The target is a bacterial NAD(P)-binding domain-containing protein.

Target sequence: MSKQLKIALFGATGMIGSRIAAEAARRGHQVTALARNPARVPADVPNLKAAQADLLDAASVGAAVRGHDVVASAYAPPQDDVGVLDKATRALVEGVRAAGLKRLVVVGGAGSLEVAPGKQLVDTEGFPDAYKPVALAHRDAFGYYRGVADLDWTFFAPAALISPGERTGTFRTGTNSLIADAQGNSRISAEDYAIAFVDELEQGRFIRQIATVAY

Starting binder: GEKEKKENKEFFKLLAKMIENAVKELYYRLEGEKPSEETRERKIKEFLEKLEEFLDKVVEIVKKEKDSKKMRLSIYLYMNAFFFQFYISDHD

Modelled complex:
């Protein structure tokens, strides 16, 4: 029997975050979806409530997460201002500290996963130019997390492709390296990613590591 | 080879399904947001323009990249770059 958690979740209205919220709520966890505009959070979902918070403001983060068991974020920066992710990352860490919490799991970037020893996906010759700015912002966030020794953070990267799909419950997890099948496919549905993410909130298998999931 | 041809055919079937799911996600979100008619039309147009750009890139990759594994990985990364900028994040 897993213990019921009080989860503070940023980024709950996006593709990934909405599936994390739904999966956690389905399991009976109490989810507080934190947003600047909480009206965008679905109103009639059991175990899910909305509250206002500003992820760019450490004091706002601290006040909003206080009293929860774990903090999660599926926040990603605007396409035209990826540098804001650094500010959000710092405020999140500072706010979690100020609230006296330890456990933080964030949706990471697949570009930070290695395809060979010492070589990250974002540095490969075929990495898309259009995706590179946001992937590098996530890599900078990963670098920041690696310097954080006083929190139990997990940088939970998706596969090379994450998309809406089926909730199957069957996947592989690991650390550091991109997971791909024998044909070179690296993918995960948003629904199955959410399963793995909430498993990590419950189990704490990848403390202070980059983790990933794929079929 | 014949095995490689079959694997690529299955990949493109999977890609088509993923595009279908992305379109469904767009309309699901528009139904929930209930934007003005003008905003709804603009968002659909922007999505279709990005989809066309993605498909043009897929054709380019298929023509230039002869290693099937590299081809598929590149297409997956480009799909993330184009579609999930609209759906992955909640920056509010």
């Amino acid at each position: 029997m897993s213990k019921q958690l009080k989860i503070a979740l940023f980024g709950a209205t996006g593709m990934i975050g909405s599936r994390i919220a739904a999966e956690a709520a389905r399991r009976g966890h109490q989810v507080t979806a934190l947003a600047r505009n909480p009206a965008r959070v679905p109103a009639d979902v059991p175990n899910l409530k909305a509250a206002q918070a500003d992820l760019l403001d450490a004091a706002s983060v601290g006040a909003a997460v206080r009293g929860h068991d774990v903090v999660a974020s599926a926040y990603a920066p605007p396409q035209d201002d990826v540098g804001v992710l650094d500010k959000a990352t710092r405020a999140l860490v500072e706010g979690v500290r100020a609230a006296g919490l330890k456990r933080l799991v964030v949706v990471g970037g697949a570009g930070s996963l290695e395809v060979a020893p010492g070589k990250q996906l974002v540095d490969t010759e075929g990495f898309p130019d259009a995706y590179k700015p946001v992937a590098l912002a996530h890599r900078d966030a990963f670098g920041y997390y690696r310097g954080v020794a006083d929190l139990d953070w997990t940088f939970f990267a998706p596969a090379a492709l994450i998309s809406p799909g089926e909730r199957t419950g069957t996947f592989r997890t690991g650390t550091n390296s991109l997971i791909a099948d024998a044909q070179g496919n690296s993918r995960i549905s948003a629904e199955d990613y959410a399963i793995a993410f909430v498993d990590e909130l419950e189990q704490g298998r990848f403390i202070r590591q980059i983790a990933t999931v794929a079929y | 080879g014949e095995k490689e041809k079959k694997e690529n055919k299955e990949f493109f079937k999977l890609l088509a399904k993923m595009i279908e799911n992305a379109v469904k996600e767009l309309y699901y979100r528009l139904e929930g947001e209930k934007p003005s008619e003008e905003t709804r039309e603009r968002k659909i147009k922007e999505f279709l323009e990005k989809l066309e750009e993605f498909l043009d890139k897929v054709v380019e990759i298929v023509k230039k990249e002869k290693d099937s594994k590299k081809m598929r990985l590149s297409i997956y990364l480009y799909m993330n770059a184009f579609f999930f900028q609209f759906y992955i994040s909640d920056h509010d």

Structures and effects on binding are all computed, from a prediction model's assessment of the interface, and none is measured.

The first trial, R72Q in the binder's third helix, is computed to be strongly unfavorable. R72 rests against target Q183 and hydrogen-bonds to its backbone, whereas glutamine only grazes target Q183 and N185. Binder R29 also loses its hydrogen bonds to the backbone of target T13 and G14. The cost may come from losing arginine's reach or charge, and the start remains the best design so far.

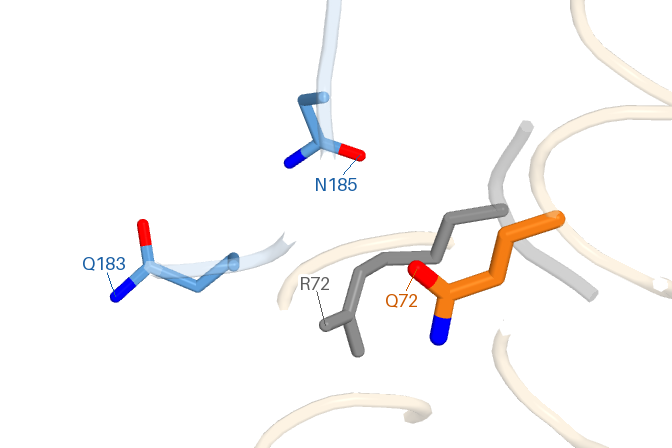
R72Q near target Q183 and N185, with the old side chain gray, the new one orange and target residues blue. Each close-up shows one of several predicted models, with close polar atoms joined by dashes; some don't hold up in repeat predictions, and the text doesn't count them.

E25Q, in the first helix, is also computed to be highly unfavorable. Glutamine keeps the contact with target P164 but gives up the salt bridge to target R19. Since the two side chains are similar in size, the missing negative charge is the likely cause.

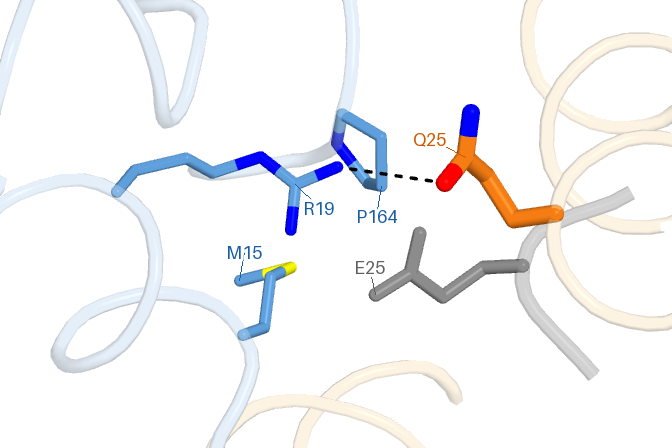
E25Q with target M15, R19 and P164.

Y76L, in the third helix, is computed to be very favorable and becomes the best design so far. Leucine lies against target L161 and N185 as tyrosine does, without the hydrogen bond to N185. A smaller nonpolar side chain may simply fit better here. Farther away, binder D90 gains a hydrogen bond to the backbone of target G14.

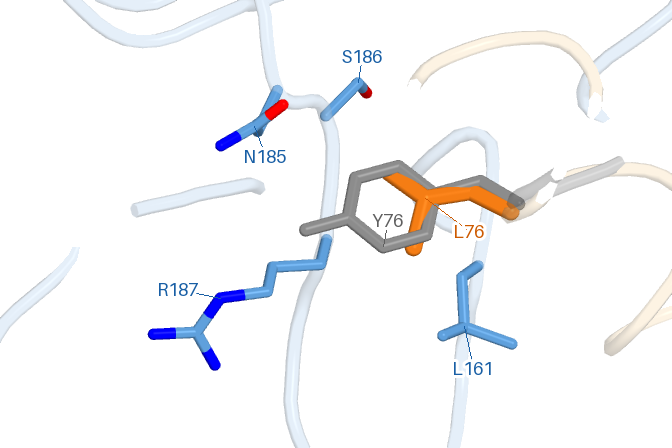
Y76L beside target L161, N185, S186 and R187.

On that new background, E25L with D90T is computed to be strongly unfavorable and is dropped. Leucine cannot form the salt bridge with target R19. In the binder's terminal loop, threonine loses aspartate's hydrogen bonds to target T13 and G14, and the whole binder shifts. Losing E25 could be enough, judging by E25Q, so the share of D90T is unknown.

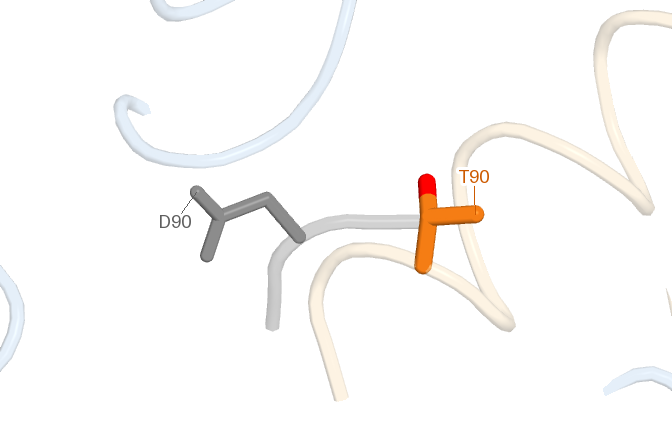
D90T, with the old binder superimposed on the new pose.

The third-helix mutation A81S is computed to be neutral and is not kept. Serine sits against target Y131 just as alanine does, and its hydroxyl finds no new partner.

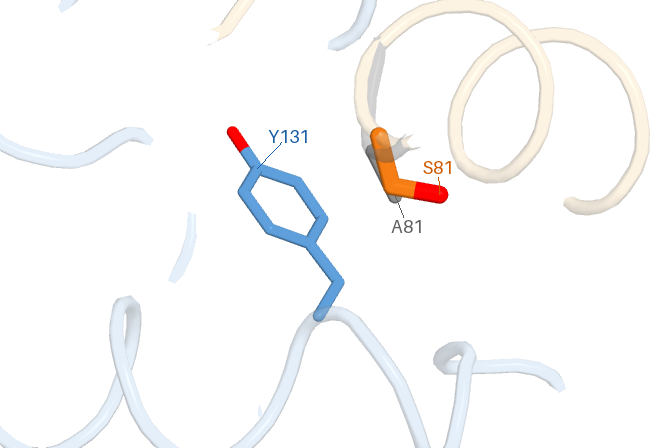
A81S next to target Y131.

A81V likewise leaves predicted binding about the same. Valine reaches target A130 as well as Y131, so the site seems to tolerate a little more bulk without rewarding it. Alanine stays.

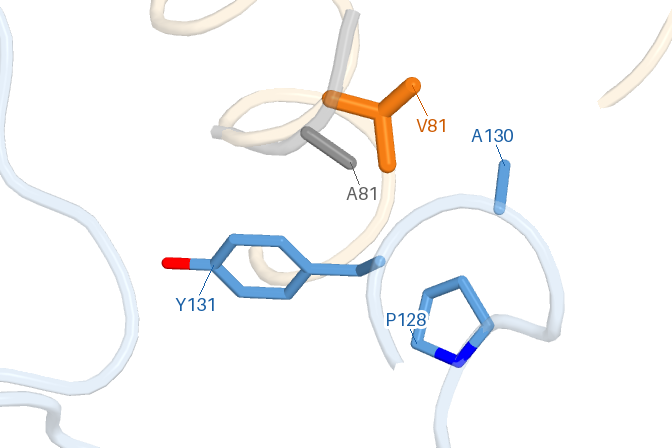
A81V with target P128, A130 and Y131.

Together, F11G, L14E and L73G are computed to be severely unfavorable. Beforehand, first-helix F11 and L14 lie against target N185 and R187, respectively, while third-helix L73 brushes target L121, A160 and L178. Afterward, the binder cannot be placed reliably. Removing three hydrophobic side chains and putting glycines into helices could damage both fold and interface, but no single mutation can be blamed.

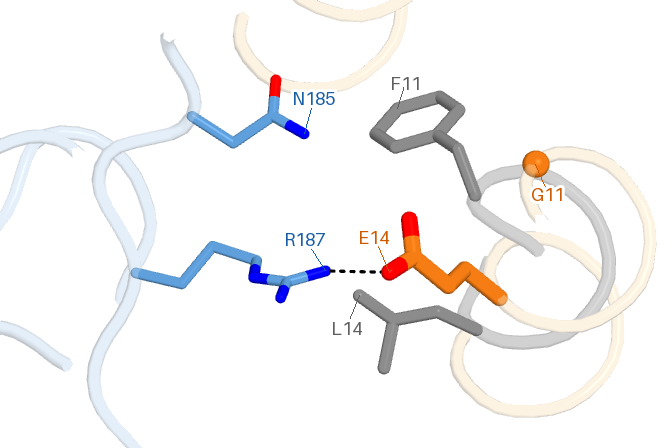
L14E and F11G near target N185 and R187.

S74H with H91Y makes little computed difference, and neither is retained. At position 74 in the third helix, the hydrogen bond moves from the backbone of target G126 to that of E125. In the terminal loop, tyrosine trades histidine's contacts with target A76 and P78 for one with target Y75. These look like roughly even exchanges.

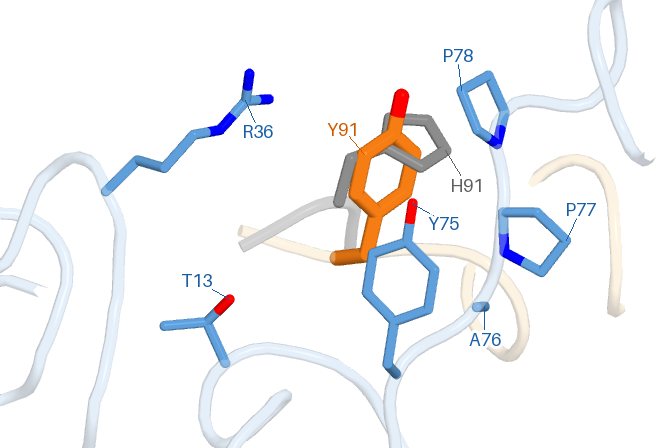
H91Y among target T13, R36, Y75, A76, P77 and P78.

The pair R29F and F84V is computed to be very unfavorable. In the first helix, R29 hydrogen-bonds to the backbone of target T13 and touches G14, whereas phenylalanine finds no lasting contact. In the third helix, valine keeps target M15 and picks up I162 but loses L161, S163 and P164. Either loss could explain the result.

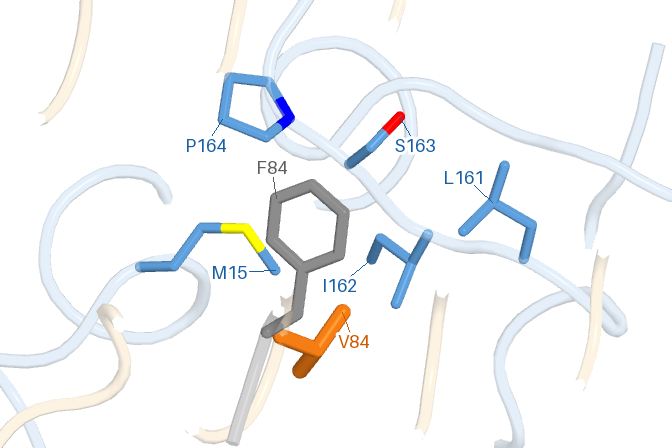
F84V with target M15 and L161 through P164.

Y78E with F84Y, both in the third helix, is computed to be favorable, and both are carried forward. Position 78 touches target P128 before and after. The ring at 84 leaves the patch around target M15 and P164 to settle among target A76, Q79, Y131 and V134, with a hydrogen bond to the backbone of P77. Tyrosine suits such a site by combining a broad ring with a polar tip. That is a plausible source of the gain, though F84Y is not tested alone.

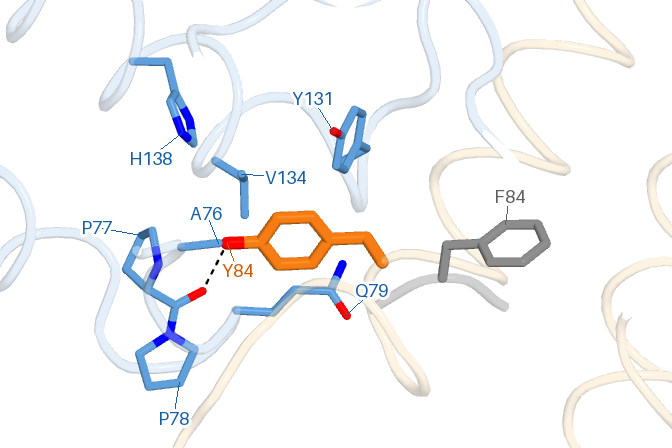
F84Y among target A76 through Q79, Y131, V134 and H138.

Combining E25Y with L76F is computed to be highly unfavorable. Tyrosine touches target M15 and P164 but forfeits the salt bridge to R19. Phenylalanine adds contacts with target S186 and R187, yet restores a ring where leucine fares better than tyrosine. The added contact apparently cannot offset the lost charge, a poorer fit, or both.

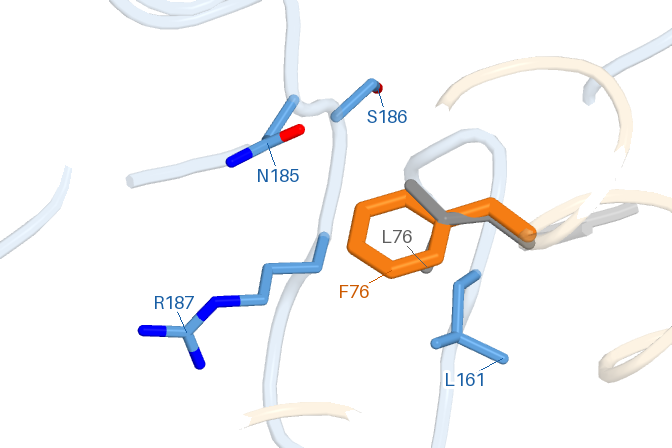
L76F beside target L161, N185, S186 and R187.

S89Q, in the terminal loop, is computed to be neutral and is set aside. Serine skims target A76, P77 and P78, while the longer glutamine reaches target G11 with no evident benefit.

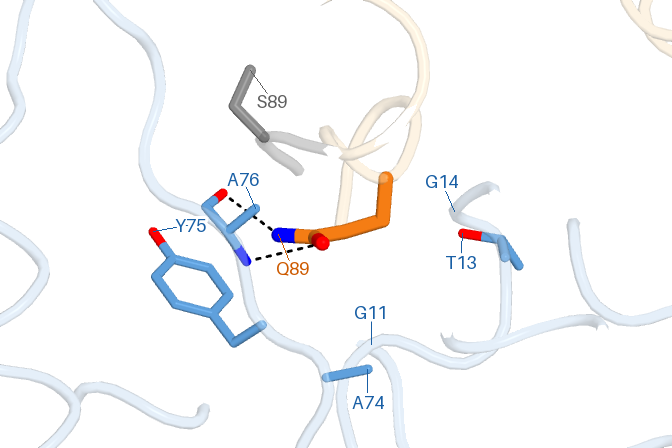
S89Q near target G11, T13, G14 and A74 through A76, with the old binder superimposed on the new pose.

G32K, F83L and S89Q together are computed to be favorable, giving a new best design so far. First-helix K32 makes glancing contact with target P42, where glycine has none. Third-helix L83 keeps target S163 but gives up L161 and P164. This time Q89 lies against target P78 and hydrogen-bonds to the backbone of target Q79. Because S89Q alone is neutral, the gain presumably needs at least one of its companions.

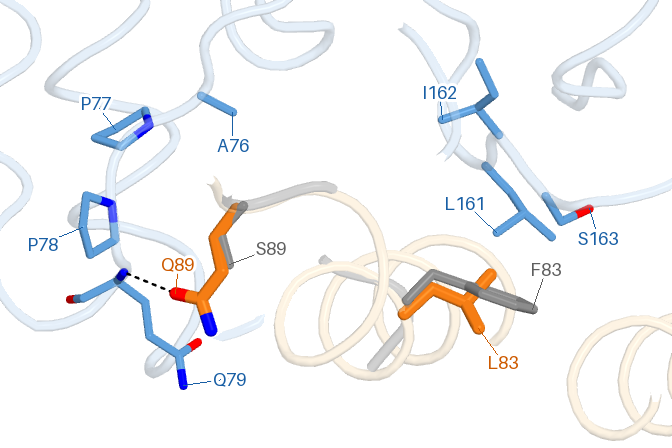
F83L and S89Q with target A76 through Q79 and L161 through S163.

Predicted binding hardly moves with K6E, M79F and Y87F, so they are left out. First-helix position 6 has no stable target contact either way. In the third helix, F79 meets target L161 as methionine does, and F87 preserves the packing and hydrogen bond with target M15. That bond joins the two backbones, so it needs no tyrosine hydroxyl.

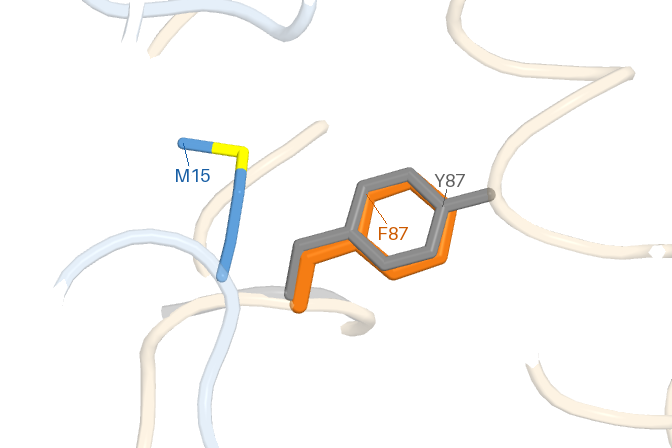
Y87F next to target M15.

M18L, K32V and K63E are also computed to be neutral as a set and are not adopted. In the first helix, leucine loosens methionine's contact with target L161, and valine loses the light touch on target P42. Second-helix position 63 stays off the interface. The weakened contacts seem to contribute little.

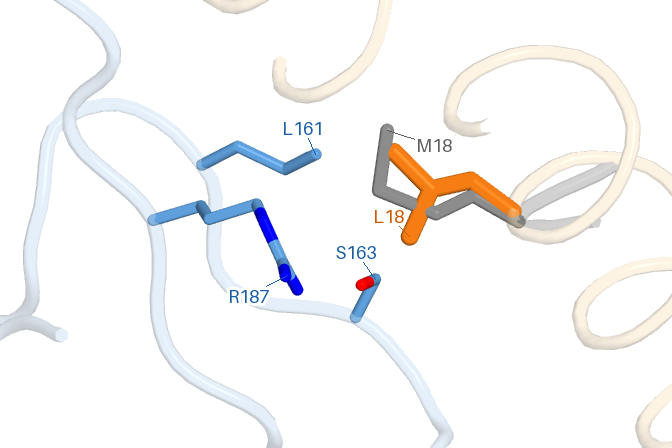
M18L near target L161, S163 and R187.

Y84R with D90L is computed to be unfavorable. Arginine retains the hydrogen bond to target P77 and the contacts with Y131 and V134, but loses target A76 and Q79. Leucine loses the backbone hydrogen bond to target A76 and only brushes Y75. Binder I88 also comes away from target M15 and I16. This end of the interface seems to loosen, through either mutation or both.

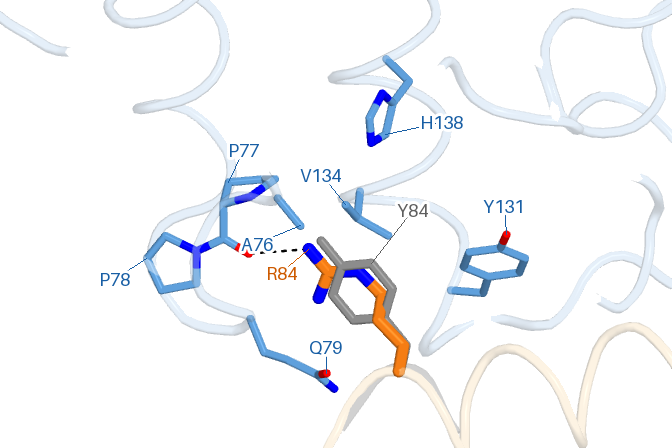
Y84R among target A76 through Q79, Y131, V134 and H138.

S74A has no appreciable computed effect, so serine stays. Both residues only graze target G126, which suggests that the hydroxyl is dispensable here.

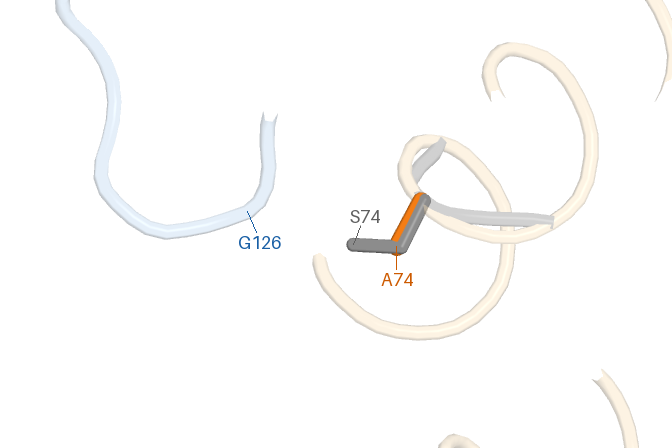
S74A beside target G126.

R72K is computed to be neutral, and arginine is kept. Lysine loses the hydrogen bonds to target Q183 and N185 and touches those residues only lightly. Glutamine has similarly faint contacts yet fares far worse, so a long, positive side chain may matter more than the bonds themselves. The two trials use different backgrounds, however, and the contacts alone do not explain the gap.

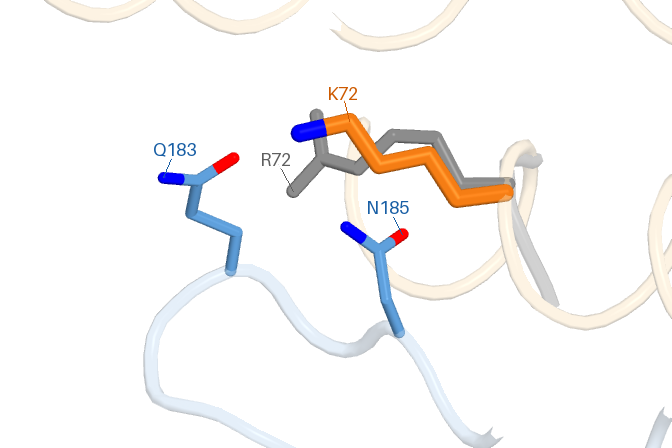
R72K near target Q183 and N185.

The best design overall carries G32K, Y76L, Y78E, F83L, F84Y and S89Q, and its predicted binding is far better than that of the start.

Final binder: GEKEKKENKEFFKLLAKMIENAVKELYYRLEKEKPSEETRERKIKEFLEKLEEFLDKVVEIVKKEKDSKKMRLSILLEMNAFLYQFYIQDHD

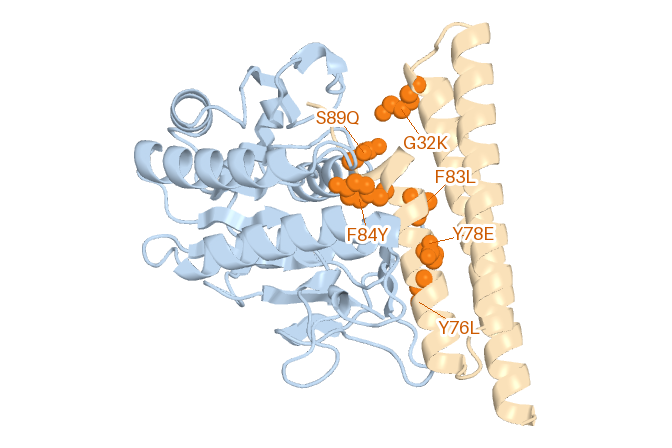
The final complex, with the target pale blue, the binder pale orange and side chains that differ from the start shown as orange spheres.

Against this target, the predictions favor an interface carried by the binder's third helix and supported by its first. The clearest preferences, each backed by a single mutation, are a negative charge at binder position 25 facing target R19, leucine over tyrosine at 76 against target L161 and N185, and arginine or lysine at 72 near target Q183. Combined mutations also support tyrosine at 84, between target Y131 and the P77 backbone, alongside E78, as well as the set K32, L83 and Q89. Binder L77 and N80 provide nonpolar packing and hydrogen bonds, respectively, around target A160, though neither is varied.

Binder positions 18, 74, 79, 81, 87 and 91 tolerate the substitutions tried. The predictions argue against removing the charge at 25 or 72, or putting an aromatic ring at 76. With less certainty about the individual culprits, they also disfavor stripping the hydrophobic side chains from 11, 14 and 73, and pairing R29F with F84V or Y84R with D90L.